Side-chain changes in a minibinder against a Pyramidobacter phage tail terminator-like protein

The site on this phage tail terminator-like protein from Pyramidobacter poses a mixed chemical problem. A helix, a short strand and the adjoining loops present nonpolar groups alongside amides, an acidic side chain and exposed backbone, so a binder has to cover the former while finding partners for the latter. All structures here are computed, and each effect on binding is a judgement drawn from how a prediction model rates the interface, with nothing measured.

Target sequence: MAIDYREELNALCQAFHARWGDETPVAWENVSYSPQSGVPWVRFSVRPAKSSQVTIGNPGNNVFRYPGIVDVQVFTPKHGGMTEAARLADKAIGIFHDLILDGFVFSEGYLTVPASSDDAWHQVNVTVEYRRSTVK

Starting binder, 79 residues: MLSKEEALEILKKYASEEDLKSAMESLREFLFILEFSEEEIEEKLQEAGQYAVDNLEKYGDQPTHAISAFGNKVAAELQ

Predicted structure:
Amino acid sequence: MAIDYREELNALCQAFHARWGDETPVAWENVSYSPQSGVPWVRFSVRPAKSSQVTIGNPGNNVFRYPGIVDVQVFTPKHGGMTEAARLADKAIGIFHDLILDGFVFSEGYLTVPASSDDAWHQVNVTVEYRRSTVK
Amino acid sequence: MLSKEEALEILKKYASEEDLKSAMESLREFLFILEFSEEEIEEKLQEAGQYAVDNLEKYGDQPTHAISAFGNKVAAELQ
């Protein structure tokens, strides 16, 4: 397979983490994480979707598109209110809005607020759809 | 510089051993995704422990935040 999924994860993870800085701890979806009580935190995940060939030609002249989504789940203490959650979500959206990453096109990020089932945490989700084009 | 184990022993005053180990394993996986060698990863985990000890006040005595922030600094240095 000529698709390098690891390269895609590396690029997206590096770009987000580098720009998030000291804001909060960042948990990766595939690794167990135990948040400290009262400390805002986020979970970063990448969900690639089915690829498609856009053009047909000789080897090395075909364009492929690899769509996917980035999720940033923002967790803030319940007694801290929604202001901090909104601020962190806005930063996450801004990171991808401003991001120039070769071969990637990012859609404008959007928020959802899931129904809460946890007494300790507010949760706000940021979703950014992306697509990656490669020539094969 | 403190060994990773020496740093974690100090940090256990501020967070559970399970939380600290979870934070270090998360950092290990992240460094692996960034394509560091196994030797480089071990060096950076030691540095993360030292960083957390040295910067506890900056992170409100929350060493798991400091460990995660160290990883983000490493990512920023690659940019």

The binder meets the target mainly through its second and fourth helices. Each step changes one binder residue and is compared with the working design, the best one so far.

The first step, I33→V, shortens a helix 2 residue that packs against target N10, C13 and W28 and hydrogen-bonds to N10 through its backbone. The variant ranks worse. The model cannot place it confidently, so its contacts are unknown, but isoleucine may fit this pocket closely enough for one carbon to matter.

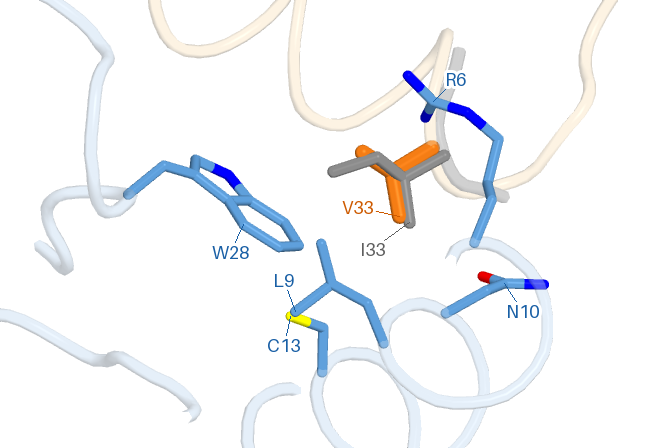
I33→V beside target N10, C13 and W28, with the old side chain in gray, the new one in orange and target residues in blue. In every panel, a dashed line is a polar contact in that particular model; the text follows the consensus of the predictions, so the two can differ.

In helix 3, K58→R replaces a lysine that forms a salt bridge with target D22. The ranking is essentially unchanged, and lysine stays. Arginine makes the same bridge, which suggests that either positive group serves.

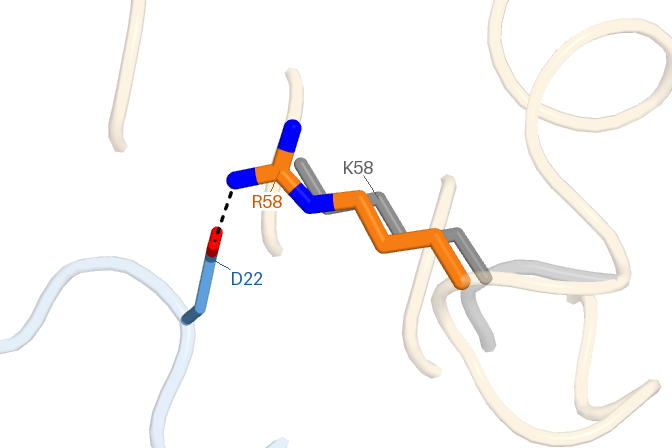
K58→R and target D22.

I33→Y puts an aromatic ring in place of the isoleucine lying against target N10, C13 and W28. This design scores far below the working design. No reliable binding geometry emerges; the rigid phenol is probably a poor match for the space that isoleucine fills.

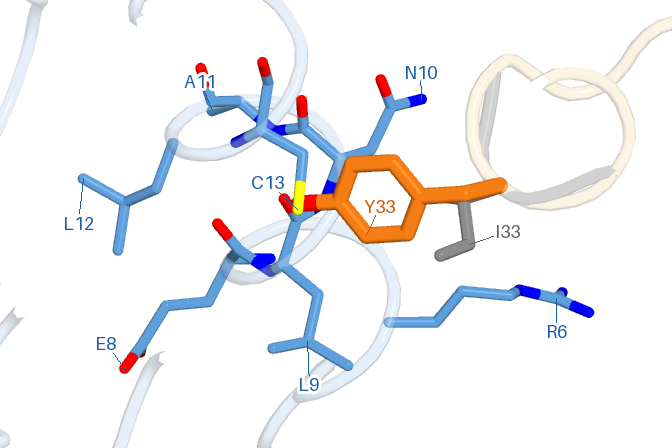
I33→Y, with the variant superposed on the earlier design's pose, near target L9, N10 and C13.

T64→F changes a helix 4 threonine that hydrogen-bonds to target Q36. The modelled interface deteriorates sharply, and the binder's placement becomes uncertain. Phenylalanine has no hydroxyl to offer and is much larger, and either difference could be responsible.

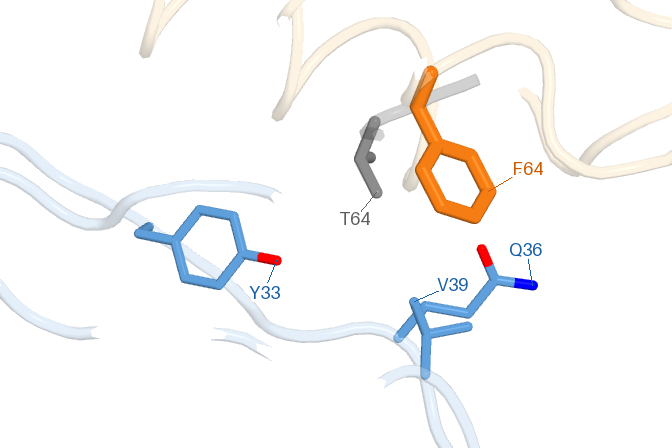
T64→F with target Y33, Q36 and V39.

Further along helix 4, A69→Y enlarges a residue that only grazes target G21 and D22. The two designs score about level, so alanine remains. Tyrosine does pack against both loop residues, but covering this polar patch apparently adds little.

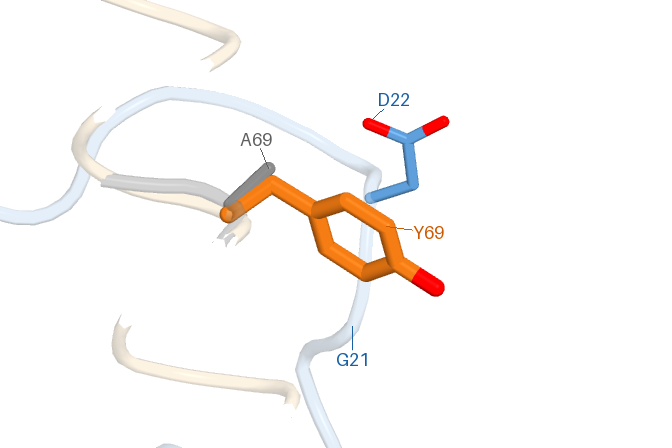
A69→Y next to target G21 and D22.

K58→E reverses the charge of the lysine paired with target D22. The design ranks far worse and has no dependable pose. A carboxylate facing aspartate would trade attraction for repulsion, and together with the arginine result this points to positive charge as the useful property.

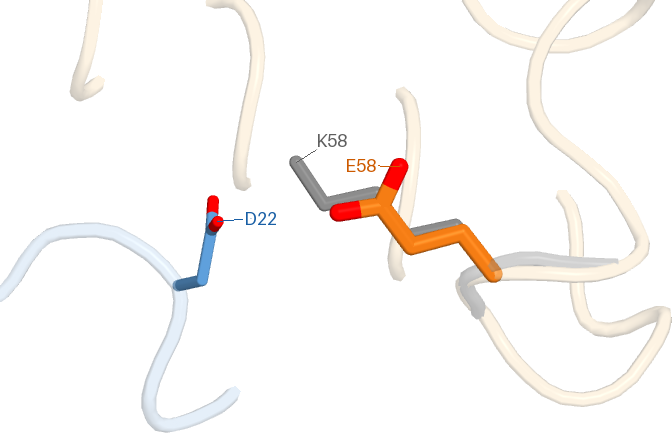
K58→E near target D22, with the variant overlaid on the earlier design's pose.

E25→Q turns an acid into an amide at a helix 2 position that just brushes target V31. The variant ranks better and becomes the working design. Glutamine touches V31 just as lightly, so the contacts do not explain the gain. Removing a negative charge near an acidic target is one possibility.

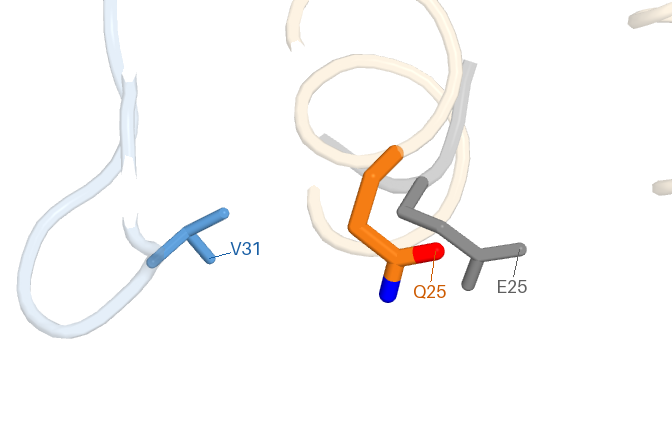
E25→Q and target V31.

The next step, F30→T, removes a helix 2 ring that rests on target C13 and H17. The modelled interface improves, and the change is kept. Threonine touches only H17, but contacts appear elsewhere: binder Y14 makes a backbone hydrogen bond to target Q36, binder A15 packs on the same residue, and binder S26 bonds to the backbone of target V26. The smaller side chain may let the binder settle more closely along the site.

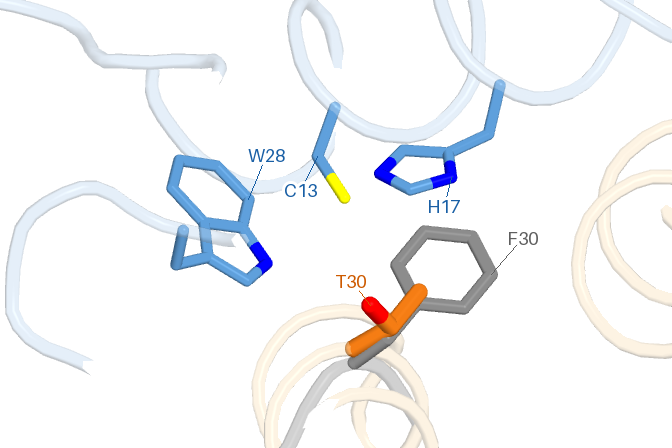
F30→T with target C13, H17 and W28.

A76→L extends a helix 4 alanine that sits against target A18. It scores far below the working design. Leucine still contacts A18 and gains no other partner. The contacts give no clear cause, though two helices meeting at alanines may leave little room for a longer chain.

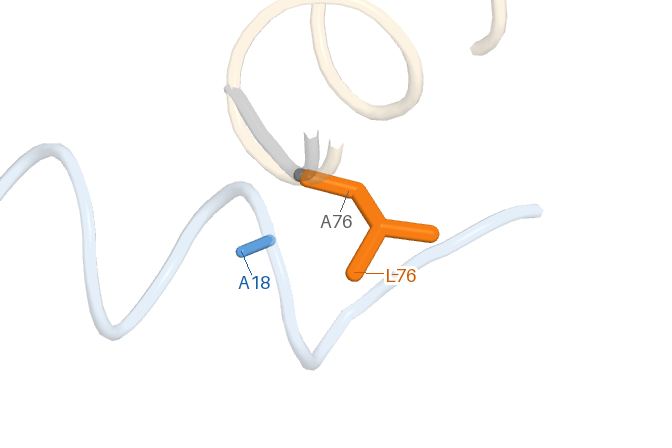
A76→L opposite target A18.

S26→N alters the helix 2 serine that hydrogen-bonds to the backbone of target V26 and packs on target Y33. This variant scores above the working design and replaces it. Asparagine retains both contacts, adds a bond to the backbone of target W28 and packs on target A27, although binder S22 loses its contact with target Y33. An amide can both donate and accept hydrogen bonds, which likely suits the exposed edge of the strand.

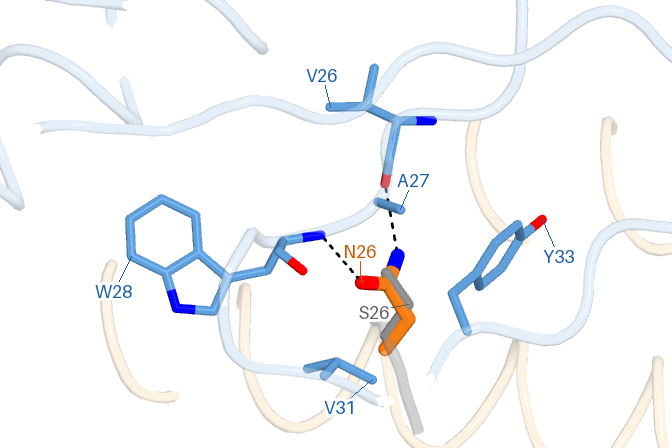
S26→N with target V26, A27, W28 and Y33.

I33→F changes the isoleucine that now packs on target L9, C13 and W28 and bonds through its backbone to target N10. The result ranks far worse. The ring lies against target W28 and V31, away from the helix, and hydrogen bonds from binder Y14 to target Q36 and from binder N72 to target H17 disappear. With one smaller and two aromatic replacements all ranking lower, the pocket seems to select for isoleucine's size and shape.

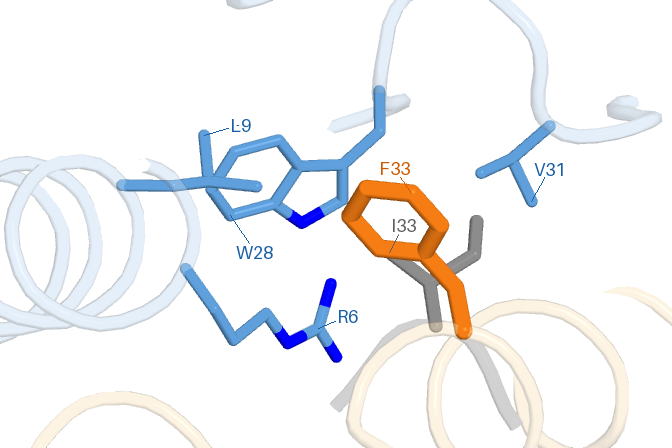
I33→F near target L9, W28 and V31, with the previous binder superposed on the new pose.

At the neighbouring position, L34→N makes a polar residue of the leucine that packs on target Q14. The modelled interface deteriorates markedly. Asparagine still touches Q14, and binder I33 even gains packing on target N10, so lost contacts are not the explanation. Partly burying an amide without a hydrogen-bond partner may be the cost.

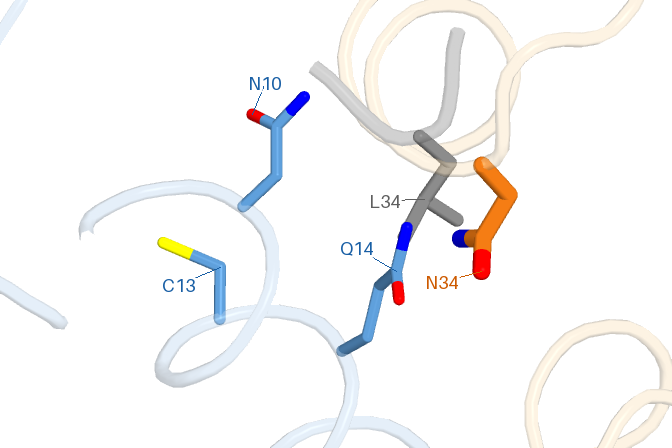
L34→N with target N10, C13 and Q14.

T30→S takes a methyl group from the threonine resting on target H17. The design scores far below the working design. Serine holds no stable contact with the target, the binder shifts, and hydrogen bonds from binder Y14 to target Q36 and binder D19 to target S34 are lost. Position 30 appears to need less bulk than phenylalanine but enough to rest on H17.

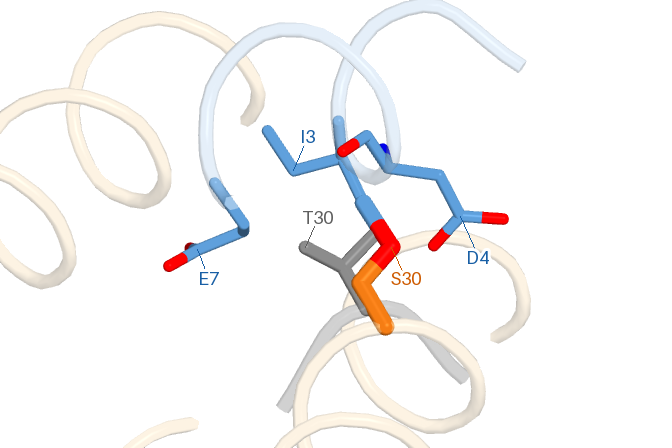
T30→S with target I3, D4 and E7, the previous binder being overlaid on the new pose.

P63→N replaces a proline in helix 4 that has only marginal contact with target Q36. The variant ranks worse. Asparagine is equally marginal, but the surroundings rearrange. Binder Y14 loses its bond to Q36 and binder T64 its packing there, while binder D61 gains a backbone bond to Q36 and binder E29 and L34 pick up target W28 and C13, respectively. Proline may help by stiffening the start of the helix.

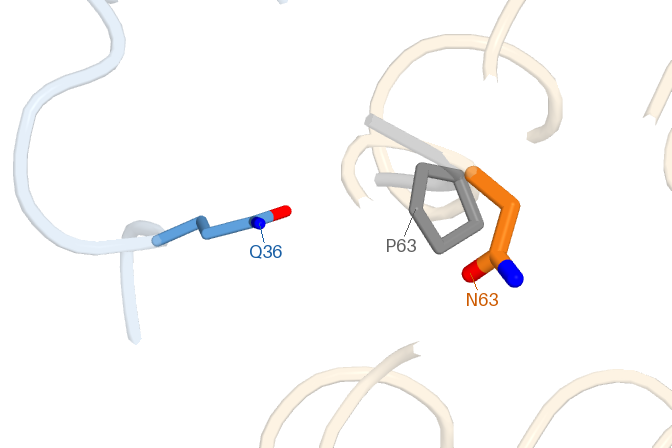
P63→N and target Q36.

L34→F substitutes a ring for the leucine lying on target Q14. The modelled interface improves, and phenylalanine joins the working design. It spreads across target C13, Q14 and H17. Binder E35 and Q79 gain hydrogen bonds to target N10 and Q14, respectively, while binder I33 loses its backbone bond to N10. Taken with the asparagine result, this suggests that the helix face rewards broad nonpolar cover, including C13, which the ring at position 30 once touched.

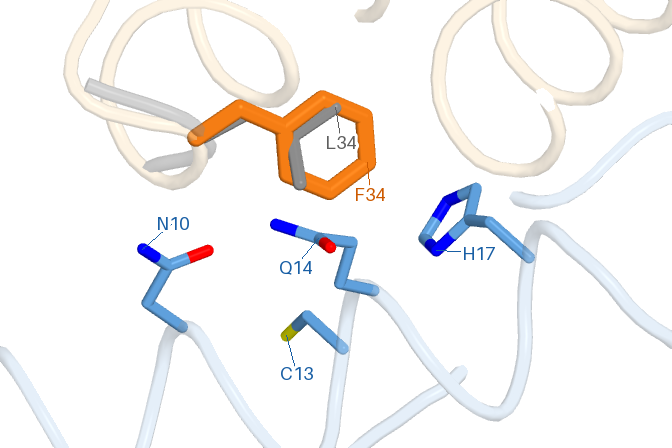
L34→F with target N10, C13, Q14 and H17.

N26→D charges the asparagine that bonds to the backbone of target V26 and W28 and packs on target A27 and Y33. The ranking holds about steady, and asparagine is retained. Aspartate keeps only the W28 bond and the A27 contact. Since serine lacked both, these may be the interactions that matter most here.

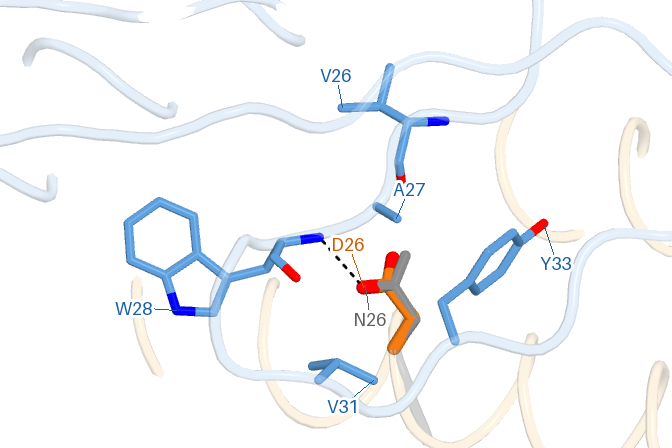
N26→D with target V26, A27, W28 and Y33.

In helix 4, S68→N changes a serine that packs on target P25 and hydrogen-bonds to the backbone of target V26. It scores below the working design. Asparagine keeps the packing but not the bond, and two more bonds are lost, from binder Y14 to target Q36 and from binder S22 to the backbone of target S32. The short hydroxyl probably matches the distance to the strand better than the longer amide.

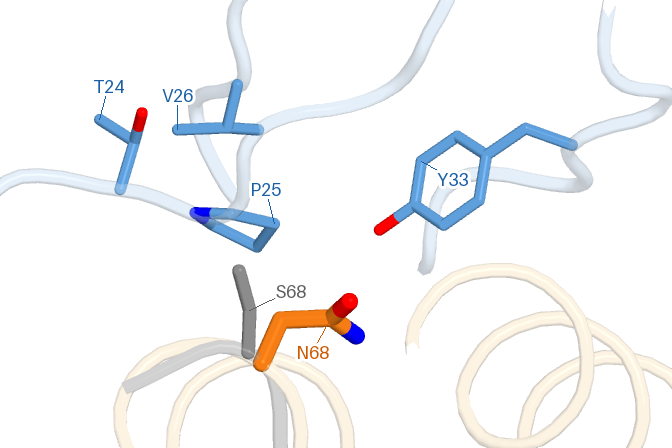
S68→N with target T24, P25 and V26.

L78→H replaces a helix 4 leucine that packs against target Q14. The design ranks worse. Histidine hardly reaches Q14, and binder Q79 loses its hydrogen bond to that residue. Leucine may help hold the end of the helix against the target in a way that the more polar ring does not.

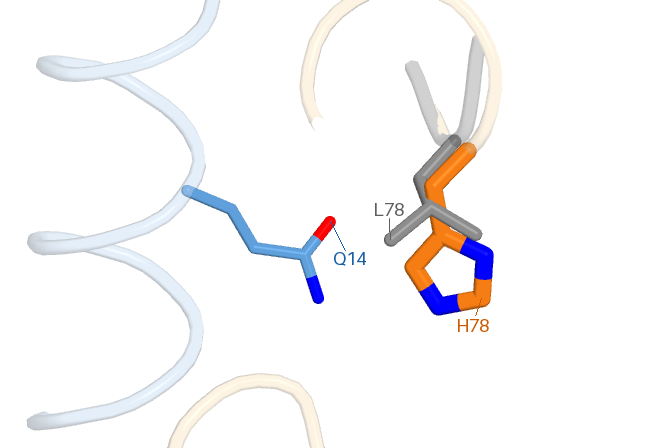
L78→H and target Q14.

The best design overall carries E25→Q, S26→N, F30→T and L34→F. It ranks far better than the starting binder, and its interface is predicted with confidence.

Final binder: MLSKEEALEILKKYASEEDLKSAMQNLRETLFIFEFSEEEIEEKLQEAGQYAVDNLEKYGDQPTHAISAFGNKVAAELQ

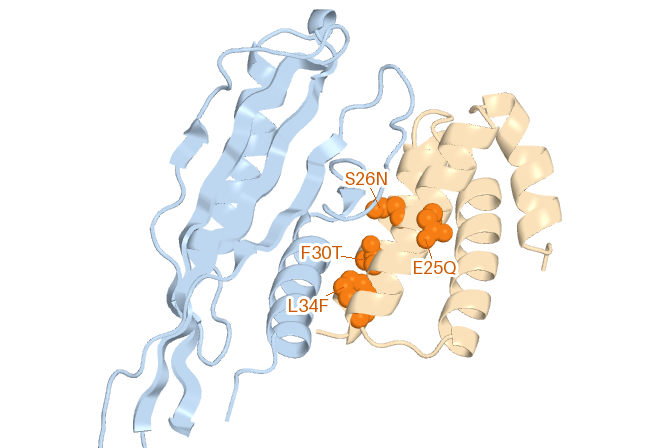
The whole final complex, with the target in pale blue, the binder in pale orange and the side chains that differ from the start as orange spheres.

Against the target helix, the predictions favor side chains of closely matched size. These are isoleucine at binder position 33 for the pocket around target L9, C13 and W28, phenylalanine at 34 across target C13, Q14 and H17, and threonine at 30 on target H17. Alanine at 76 faces target A18, and leucine at 78 supports the contact with target Q14.

Along the strand and loops, they favor polar partners: asparagine or aspartate at binder position 26 and serine at 68 for the target backbone, threonine at 64 for target Q36, and lysine or arginine at 58 for target D22. Proline at 63 and glutamine at 25 are preferred despite little direct contact, while tyrosine at 69 brings no evident benefit. The largest predicted penalties, and the changes to avoid, are aromatic rings at 33 or 64, an acid at 58, leucine at 76, asparagine at 34 and serine at 30.